Interviewer: The target is the chemotaxis protein CheW from Clostridia: MLNQIVIFKLNDEEFCVDIMDVLEIIRMQTITKVPDVPSFVEGIINLRGTVIPIIDLKKRLKLKLTNYDDDTRIIIIKINEKSVGFIVDSVTEVLHVENGSIKEAPDIIAGIGKEYIESVVSYDDRLIINLDLEKILTENEKKEIEEM

The starting nanobody is: EVQLVESGGRLVRTGGSLRLSCAASGYTYRAFSTGWFRQAPGKEREVVAAIRARDGSTWYADSVKGRFTISRDNAKNTVYLQMNSLKPEDTAVYYCARGLAISDDGEVDEDLVYWGQGTQVTVSS

This is the structural model for those sequences.
């Protein structure tokens, strides 16, 4: 049940994830591109001795790409037993969400496929798209991440 | 919303001990790390110790390592800073911060971090 959300941006659109899925949010670091990673992986980072694969969420969702800047963040979640990082344009706030504000996703959502979307949150005239970051990867891609 | 209240600051002698508490209300799930910071008059705020939400790992500034210990009690939504072998240079207002983005070097994303109002620690010669 969605209770508190972390709000992040991709190209001026507001998205969120359930705070319970988030392990950590870090500033952009130099991403090491390595030849043996799956093609959907932007690269890796070393976070306190742990190698974490990084996915550029705008690339994954086929959205307009922009340059990284000082607001760029990496949201780290756990997928199966592996930590995975997603690059987003910014992370702006944490909100408490009441069940009455949670709506089914409409057919028209910023060019993003409905299969990645858990719900939509309506809050103070804002429409916030709740992504299921675990569903961003296919089952095969999750296996590739686990084998890294 | 998250609210933080520090307590425990007082006057102590050099060599003494003190325990600070940071009690939180609101969301304190596993995603929120906690850092203790201090600011002496005329100086920049500096990180003292942090405990990571993800794995409970801790980090300490070199100036306090071996003397200070950060710990947490998740049932009470409280993080503690045990300060031993206090020195006059430890005199400062101590703040706790909680949030999603407290980096290992003490940098914070101010929009994603909640601060307490601070508690004064004074260490006399």
């Amino acid at each position: 049940m969605l209770n508190q959300i972390v709000i992040f941006k991709l190209n001026d659109e507001e998205f969120c994830v359930d705070i319970m899925d988030v392990l950590e949010i870090i500033r952009m670091q130099t991403i090491t591109k390595v030849p043996d990673v799956p093609s959907f992986v932007e690269g890796i980072i070393n976070l306190r001795g742990t190698v974490i694969p990084i996915i550029d969420l705008k690339k994954r969702l086929k959205l307009k790409l922009t340059n990284y800047d000082d607001d760029t963040r990496i949201i780290i979640i756990k997928i199966n037993e592996k930590s995975v990082g997603f690059i987003v344009d910014s992370v702006t706030e944490v909100l408490h969400v009441e069940n009455g504000s949670i709506k089914e996703a409409p057919d028209i959502i910023a060019g993003i496929g409905k299969e990645y979307i858990e719900s939509v949150v309506s809050y103070d005239d804002r429409l916030i798209i709740n992504l299921d970051l675990e569903k961003i990867l296919t089952e095969n891609e999750k296996k590739e991440i686990e084998e890294m | 919303e998250v609210q933080l209240v520090e307590s425990g600051g007082r006057l102590v002698r050099t060599g003494g001990s003190l325990r600070l508490s940071c009690a939180a209300s609101g969301y304190t799930y596993r995603a929120f790390s906690t850092g203790w910071f201090r600011q002496a008059p005329g100086k920049e705020r500096e990180v003292v110790a942090a405990i990571r939400a993800r794995d409970g790992s801790t980090w300490y500034a070199d100036s306090v390592k071996g003397r200070f210990t950060i710990s947490r009690d998740n049932a009470k939504n409280t993080v503690y800073l045990q300060m031993n072998s206090l020195k006059p240079e430890d005199t400062a207002v101590y703040y706790c911060a909680r949030g999603l983005a407290i980096s290992d070097d003490g940098e914070v994303d101010e929009d994603l971090v909640y601060w307490g109002q601070g508690t004064q620690v004074t260490v006399s010669s």

Designer: The structures are computed, and every verdict on binding comes from a prediction about the interface, not from a measurement.

Interviewer: Numbering each chain sequentially, what do the binder mutations R52E, L112S and Y114F do together?

Designer: R52 in CDR2 sits near the target's like-charged R48. In CDR3, L112 rests on target strand residues V91, T92 and E93, and Y114 grazes V94. The mutant ranks lower than the start and has no reliable pose. Losing the leucine's hydrophobic contact may outweigh any relief of repulsion, but the mutations cannot be separated.

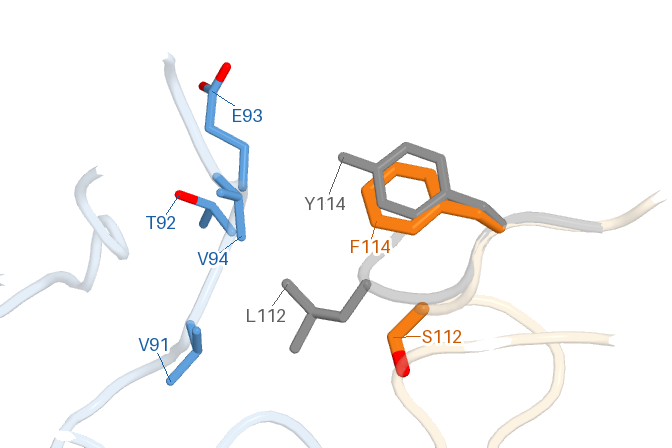
L112S and Y114F are laid onto the earlier pose beside target V91 to V94, with old side chains gray, new ones orange and target residues blue. Only one of the repeated predictions is pictured each time, with dashes for its possible hydrogen bonds; the description keeps to bonds found in a majority of the models.

Interviewer: What about E107Q?

Designer: E107 in CDR3 forms a salt bridge with target R27. Predicted binding is essentially unchanged, so the start remains the current lead. Glutamine only brushes R27, suggesting that this bridge adds little here.

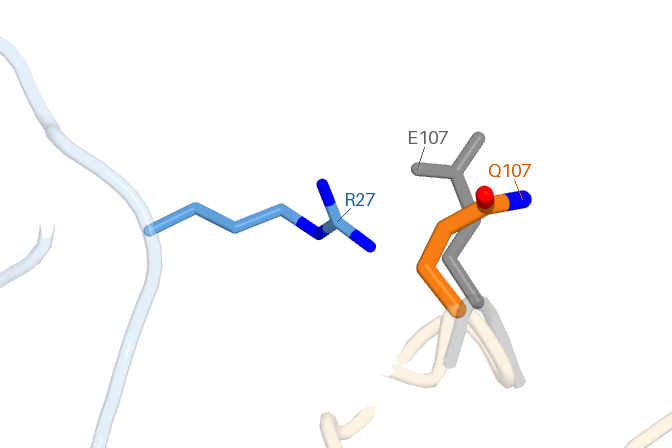
E107Q is shown beside target R27.

Interviewer: And Y29F, in CDR1?

Designer: Y29 lightly touches target Q4 and I19. The mutant is predicted to bind more weakly. Its placement is uncertain, but only the hydroxyl is removed, so that group probably matters.

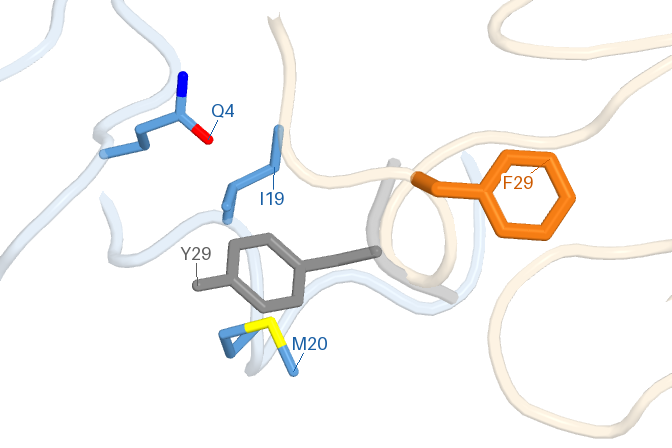
Y29F is shown with target Q4, I19 and M20.

Interviewer: How does the combination F32H, L100Y and D111P fare?

Designer: F32 in CDR1 lies against target I19. In CDR3, L100 meets target I19 and I25, while D111 skims T92. The predicted effect is negative, and no dependable pose emerges. More polar rings may suit the isoleucines poorly, or proline may distort the loop.

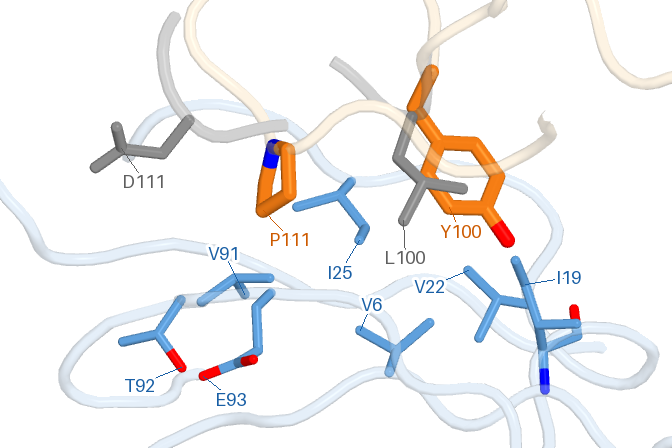
L100Y and D111P appear with target residues including I19, I25 and T92.

Interviewer: What happens with Y27Q, R30M and D109E?

Designer: In CDR1, Y27 leans on target M20, and R30 has no lasting partner. D109 in CDR3 forms salt bridges with target R27 and R73. This mutant underperforms in silico. Without a trustworthy pose, I can only suggest the lost ring or the longer acid as causes.

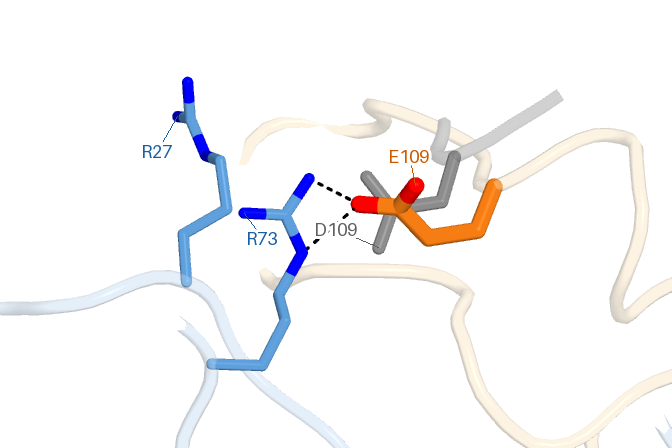
D109E is shown with target R27 and R73.

Interviewer: And F32Y with D109S?

Designer: F32 contacts target I19, and D109 pairs with target R27 and R73. The mutant ranks lower, leaving the start as the current lead. It cannot be placed with confidence, though removing a negative charge beside arginines is a plausible cost.

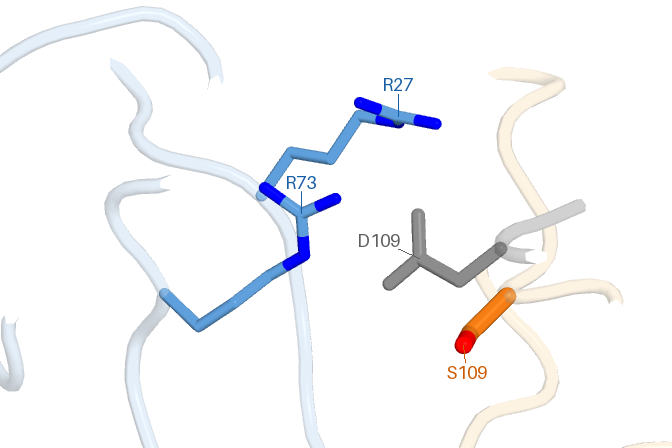
D109S is shown with target R27 and R73.

Interviewer: What does R52Y do?

Designer: R52 holds its positive charge close to target R48. The mutant is predicted to bind far more tightly and becomes the current lead. Y52 lies against R48, and binder S57 gains a hydrogen bond to that arginine, although binder D104 loses its salt bridge to it. The likely benefit is that repulsion gives way to an aromatic surface, a good partner for arginine's flat end.

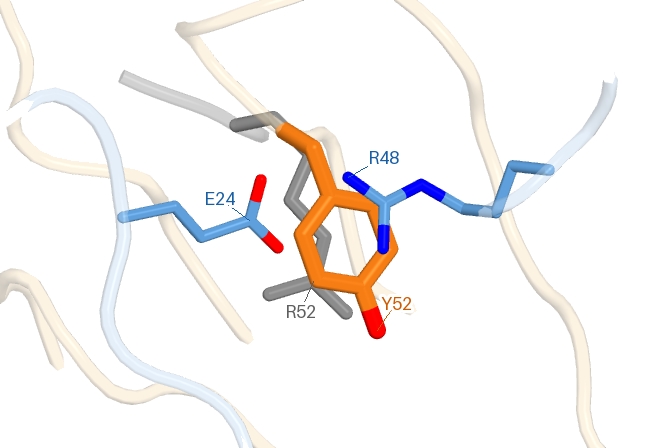
R52Y is shown with target E24 and R48.

Interviewer: With Y52 carried forward, what about D109Y?

Designer: D109 bridges to target R27 and R73. The predicted effect is strongly negative. Tyrosine still rests against those arginines, and contacts appear elsewhere, such as binder A31 with target V22. Packing apparently cannot replace the charge pairing at this position.

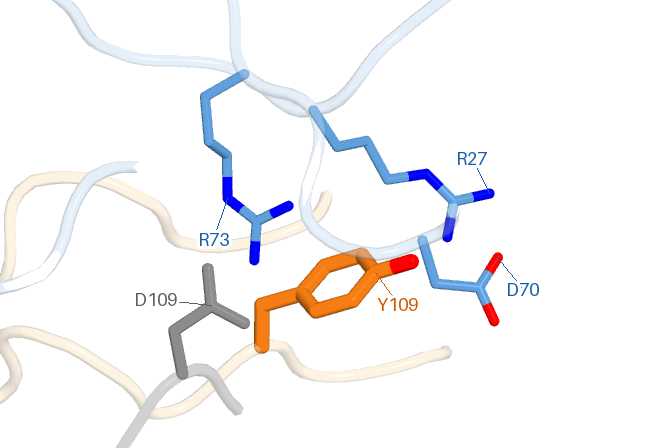
D109Y appears near target R27, D70 and R73, with the old binder laid onto the new pose.

Interviewer: How about Y29M with L112V?

Designer: In the current lead, Y29 sits against target helix residues I19 and M20, and L112 against target V91 and E93. The mutant ranks far lower. The pose moves: M29 has no stable contact, V112 meets target V91 and T92, and binder D109 loses its bridge to target R27. Either smaller side chain could be loosening an anchor.

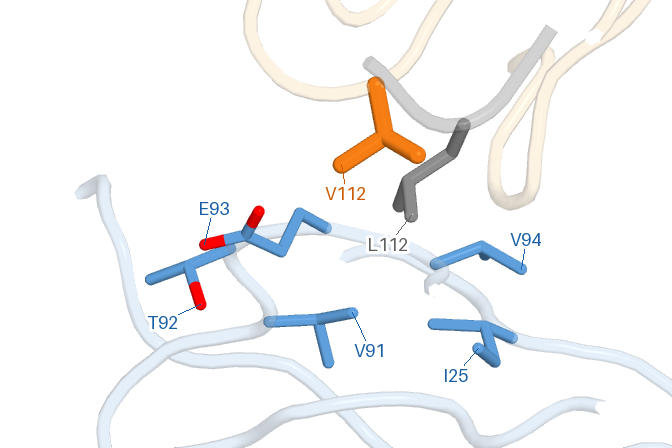
L112V is shown with target I25 and V91 to V94.

Interviewer: And Y29F, now alongside Y52?

Designer: Y29 starts out against target I19 and M20. Predicted binding is much weaker. Phenylalanine keeps no steady hold on the target, although binder T28 now reaches M20. The hydroxyl may secure the ring through polar interactions, which would fit the earlier Y29F result too.

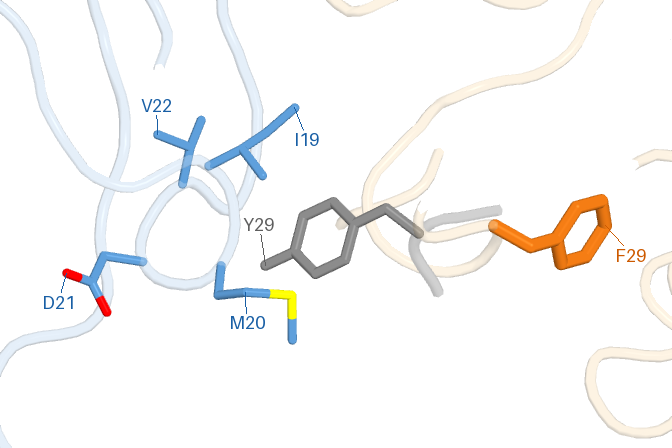
Y29F is shown with target I19 to V22.

Interviewer: What do D105Y, E107Q and V108Q do in CDR3?

Designer: D105 makes a salt bridge with target R27, which E107 and V108 only graze. The mutant underperforms badly in silico and yields no convincing pose. Since E107Q alone is tolerated in the starting design, the cost may come from the other mutations or from removing neighbouring acids together.

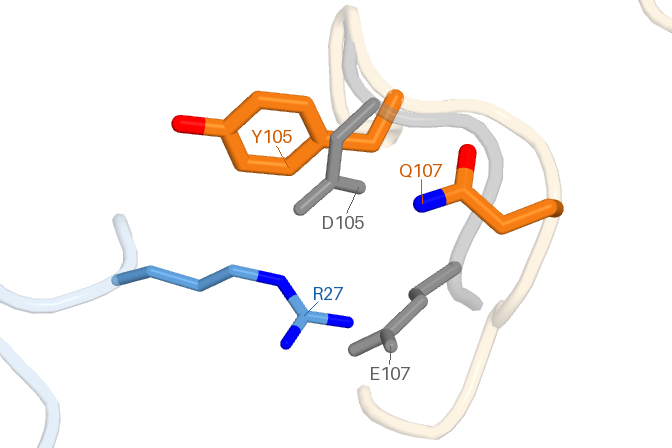
D105Y and E107Q are shown beside target R27.

Interviewer: What about A31Y with R54N?

Designer: A31 in CDR1 just reaches target V22 and L23. R54 in CDR2 rests on target L23 and forms a salt bridge with E24, but also lies near the positive R48. The mutant ranks higher and becomes the current lead. Y31 and N54 both contact target L23, N54 hydrogen-bonds to target E24, and binder E107 settles against target R27. Added hydrophobic contact and reduced repulsion could both contribute.

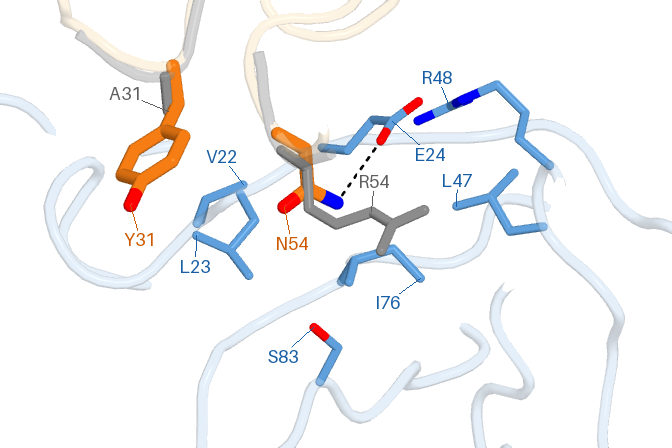
R54N and A31Y appear with target residues including V22, L23, E24 and R48.

Interviewer: What if Y31A restores the alanine while N54 stays?

Designer: Y31 lies on target L23. The predicted effect is negative. Alanine makes no lasting contact, binder Y27 leaves target Q4, and binder Y29 loses hydrogen bonds to the backbone of target I19 and M20. In this setting, Y31 seems to steady CDR1 as a whole.

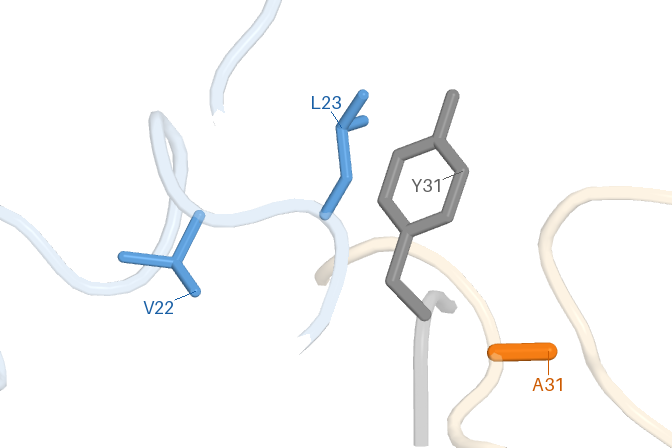
Y31A is shown with target V22 and L23.

Interviewer: And A101I, in CDR3?

Designer: A101 sits against target I25. This mutant is predicted to bind far more weakly. Isoleucine still touches I25, but a backbone hydrogen bond between binder E107 and target R27 disappears. The extra bulk may displace the loop in this pose, though the contacts hardly explain so large a drop.

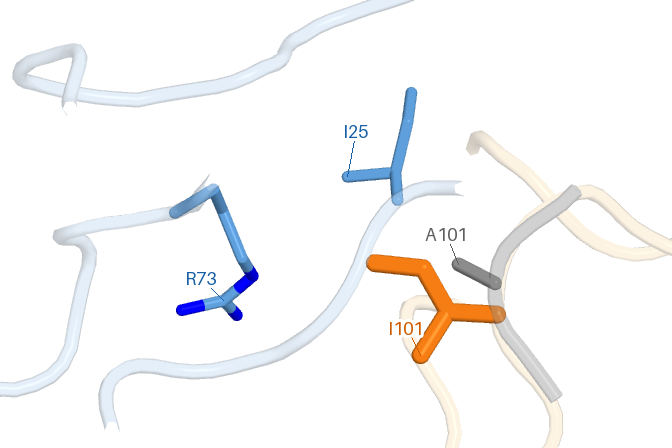
A101I is shown with target I25 and R73.

Interviewer: How do Y52Q and N54T fare?

Designer: Y52 lies against target R48, while N54 touches target L23 and hydrogen-bonds to E24. The mutant ranks far lower. Q52 still meets R48, and T54 keeps L23 but hydrogen-bonds to R48 instead. Binder S57 loses its bond to R48, and binder E107 its hold on target R27. Losing the aromatic ring may matter, but neither mutation is isolated.

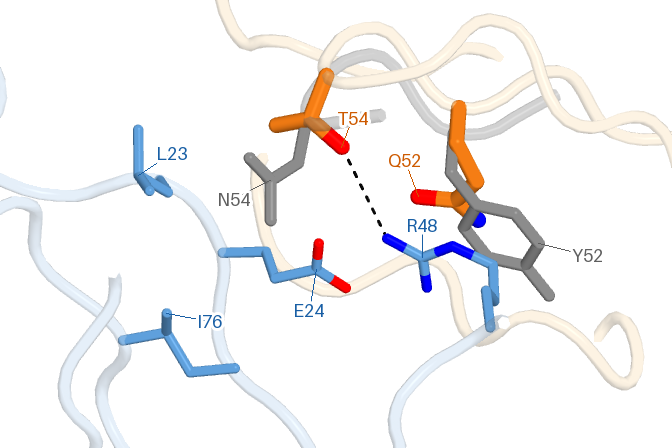
N54T and Y52Q are shown with target L23, E24, R48 and I76.

Interviewer: What about F32Y, S57G and D109T?

Designer: F32 contacts target I19, S57 in CDR2 hydrogen-bonds to target R48, and D109 pairs with target R27 and R73. The predicted effect is large and negative. Y32 only skims I19, G57 has no stable partner, and T109 merely brushes target V91. Binder Y29 also loses its bonds to the target backbone. A new salt bridge from binder E107 to target R27 apparently cannot offset these losses.

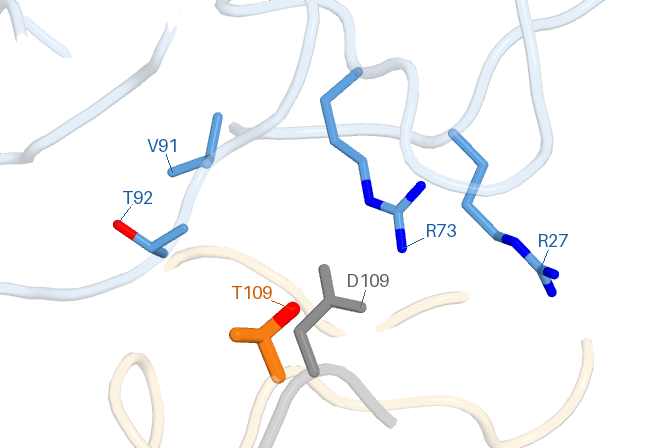
D109T is shown with target R27, R73, V91 and T92.

Interviewer: And N54F alone?

Designer: N54 touches target L23 and hydrogen-bonds to E24. The mutant ranks about level, so the current lead keeps N54. Phenylalanine spreads across target L23, L47, T50, I52 and S83, and that broader packing probably just repays the lost hydrogen bond.

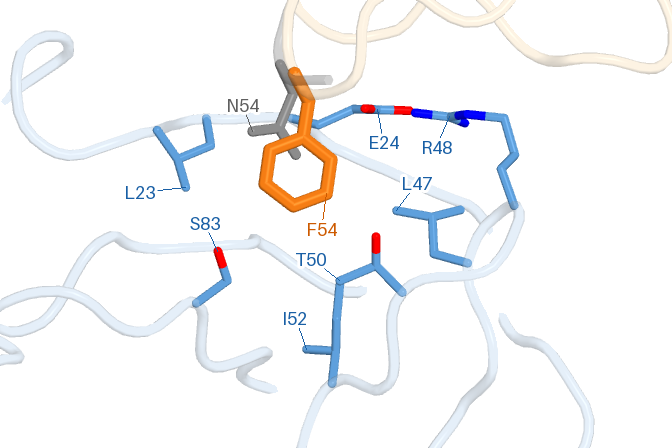
N54F appears with target residues including L23, L47, T50, I52 and S83.

Interviewer: What do Y31A, N54D and A101I do together?

Designer: Y31 and N54 rest on target L23, N54 also bonds to target E24, and A101 touches target I25. The mutant outperforms the current lead in silico and replaces it. The pose shifts, so that A31 nestles among target I19, V22 and I25, with a backbone-to-backbone hydrogen bond to I25. D54 contacts target L23 and E24, making a backbone hydrogen bond with E24 despite their like charges, and I101 meets target I25 and I26. Binder T28 and R30 engage the target helix as binder Y29 lets go of I19.

Y31A and A101I each rank lower alone, so their value probably depends on the new pose. N54D is never isolated and cannot take sole credit.

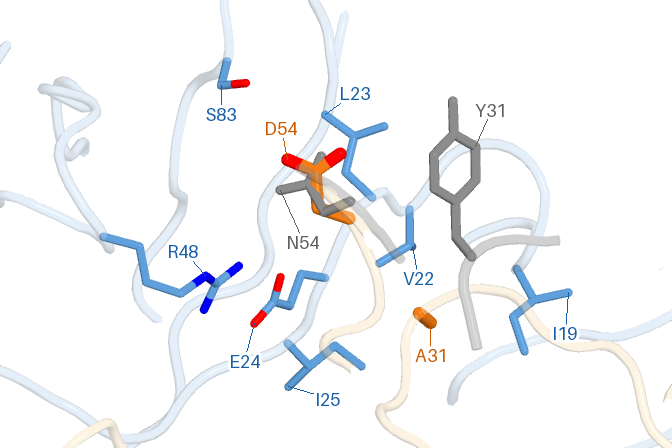
N54D and Y31A appear with target residues including I19, V22, L23, E24 and I25.

Interviewer: Which design ranks highest overall?

Designer: That one, which differs from the start by R52Y, R54D and A101I. It is predicted to bind far more tightly than the start, with a confidently modelled interface.

Its sequence is: EVQLVESGGRLVRTGGSLRLSCAASGYTYRAFSTGWFRQAPGKEREVVAAIYADDGSTWYADSVKGRFTISRDNAKNTVYLQMNSLKPEDTAVYYCARGLIISDDGEVDEDLVYWGQGTQVTVSS

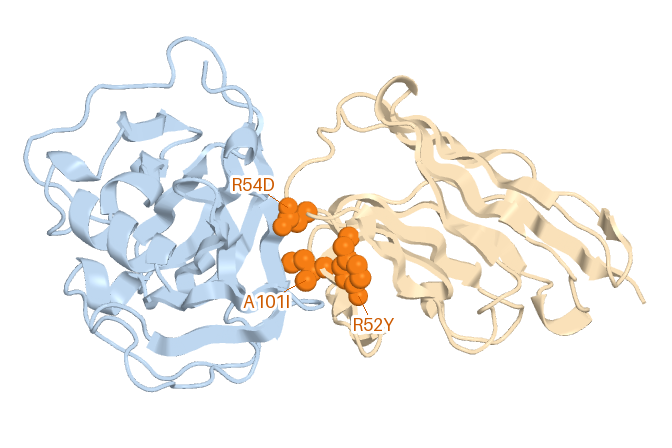
The whole final complex shows the target in pale blue and the binder in pale orange, with side chains that differ from the start as orange spheres.

Interviewer: So what does CheW want from a binder?

Designer: The predictions favor different partners for different target arginines. At R48, they favor tyrosine at binder position 52, supported by a hydrogen bond from binder S57 and a salt bridge from binder D55. At target R27 and R73, they favor acids in CDR3, especially aspartate at 109, with E107 seemingly less critical.

They also favor hydrophobic cover. In the final pose, binder A31, F32 and I101 surround target I25, binder L112 lies on target V91 and T92, and binder T28 and R30 hold the target helix around I19 and M20. Binder position 54 accepts varied side chains that keep contact with target L23. Size at 31 and 101 appears to depend on the pose: tyrosine and alanine suit the earlier one, while alanine and isoleucine, alongside D54, suit the final one.

The predictions argue against arginine at binder position 52, against removing the charge at 109, and against losing the hydroxyl of Y29 while that residue faces the target helix.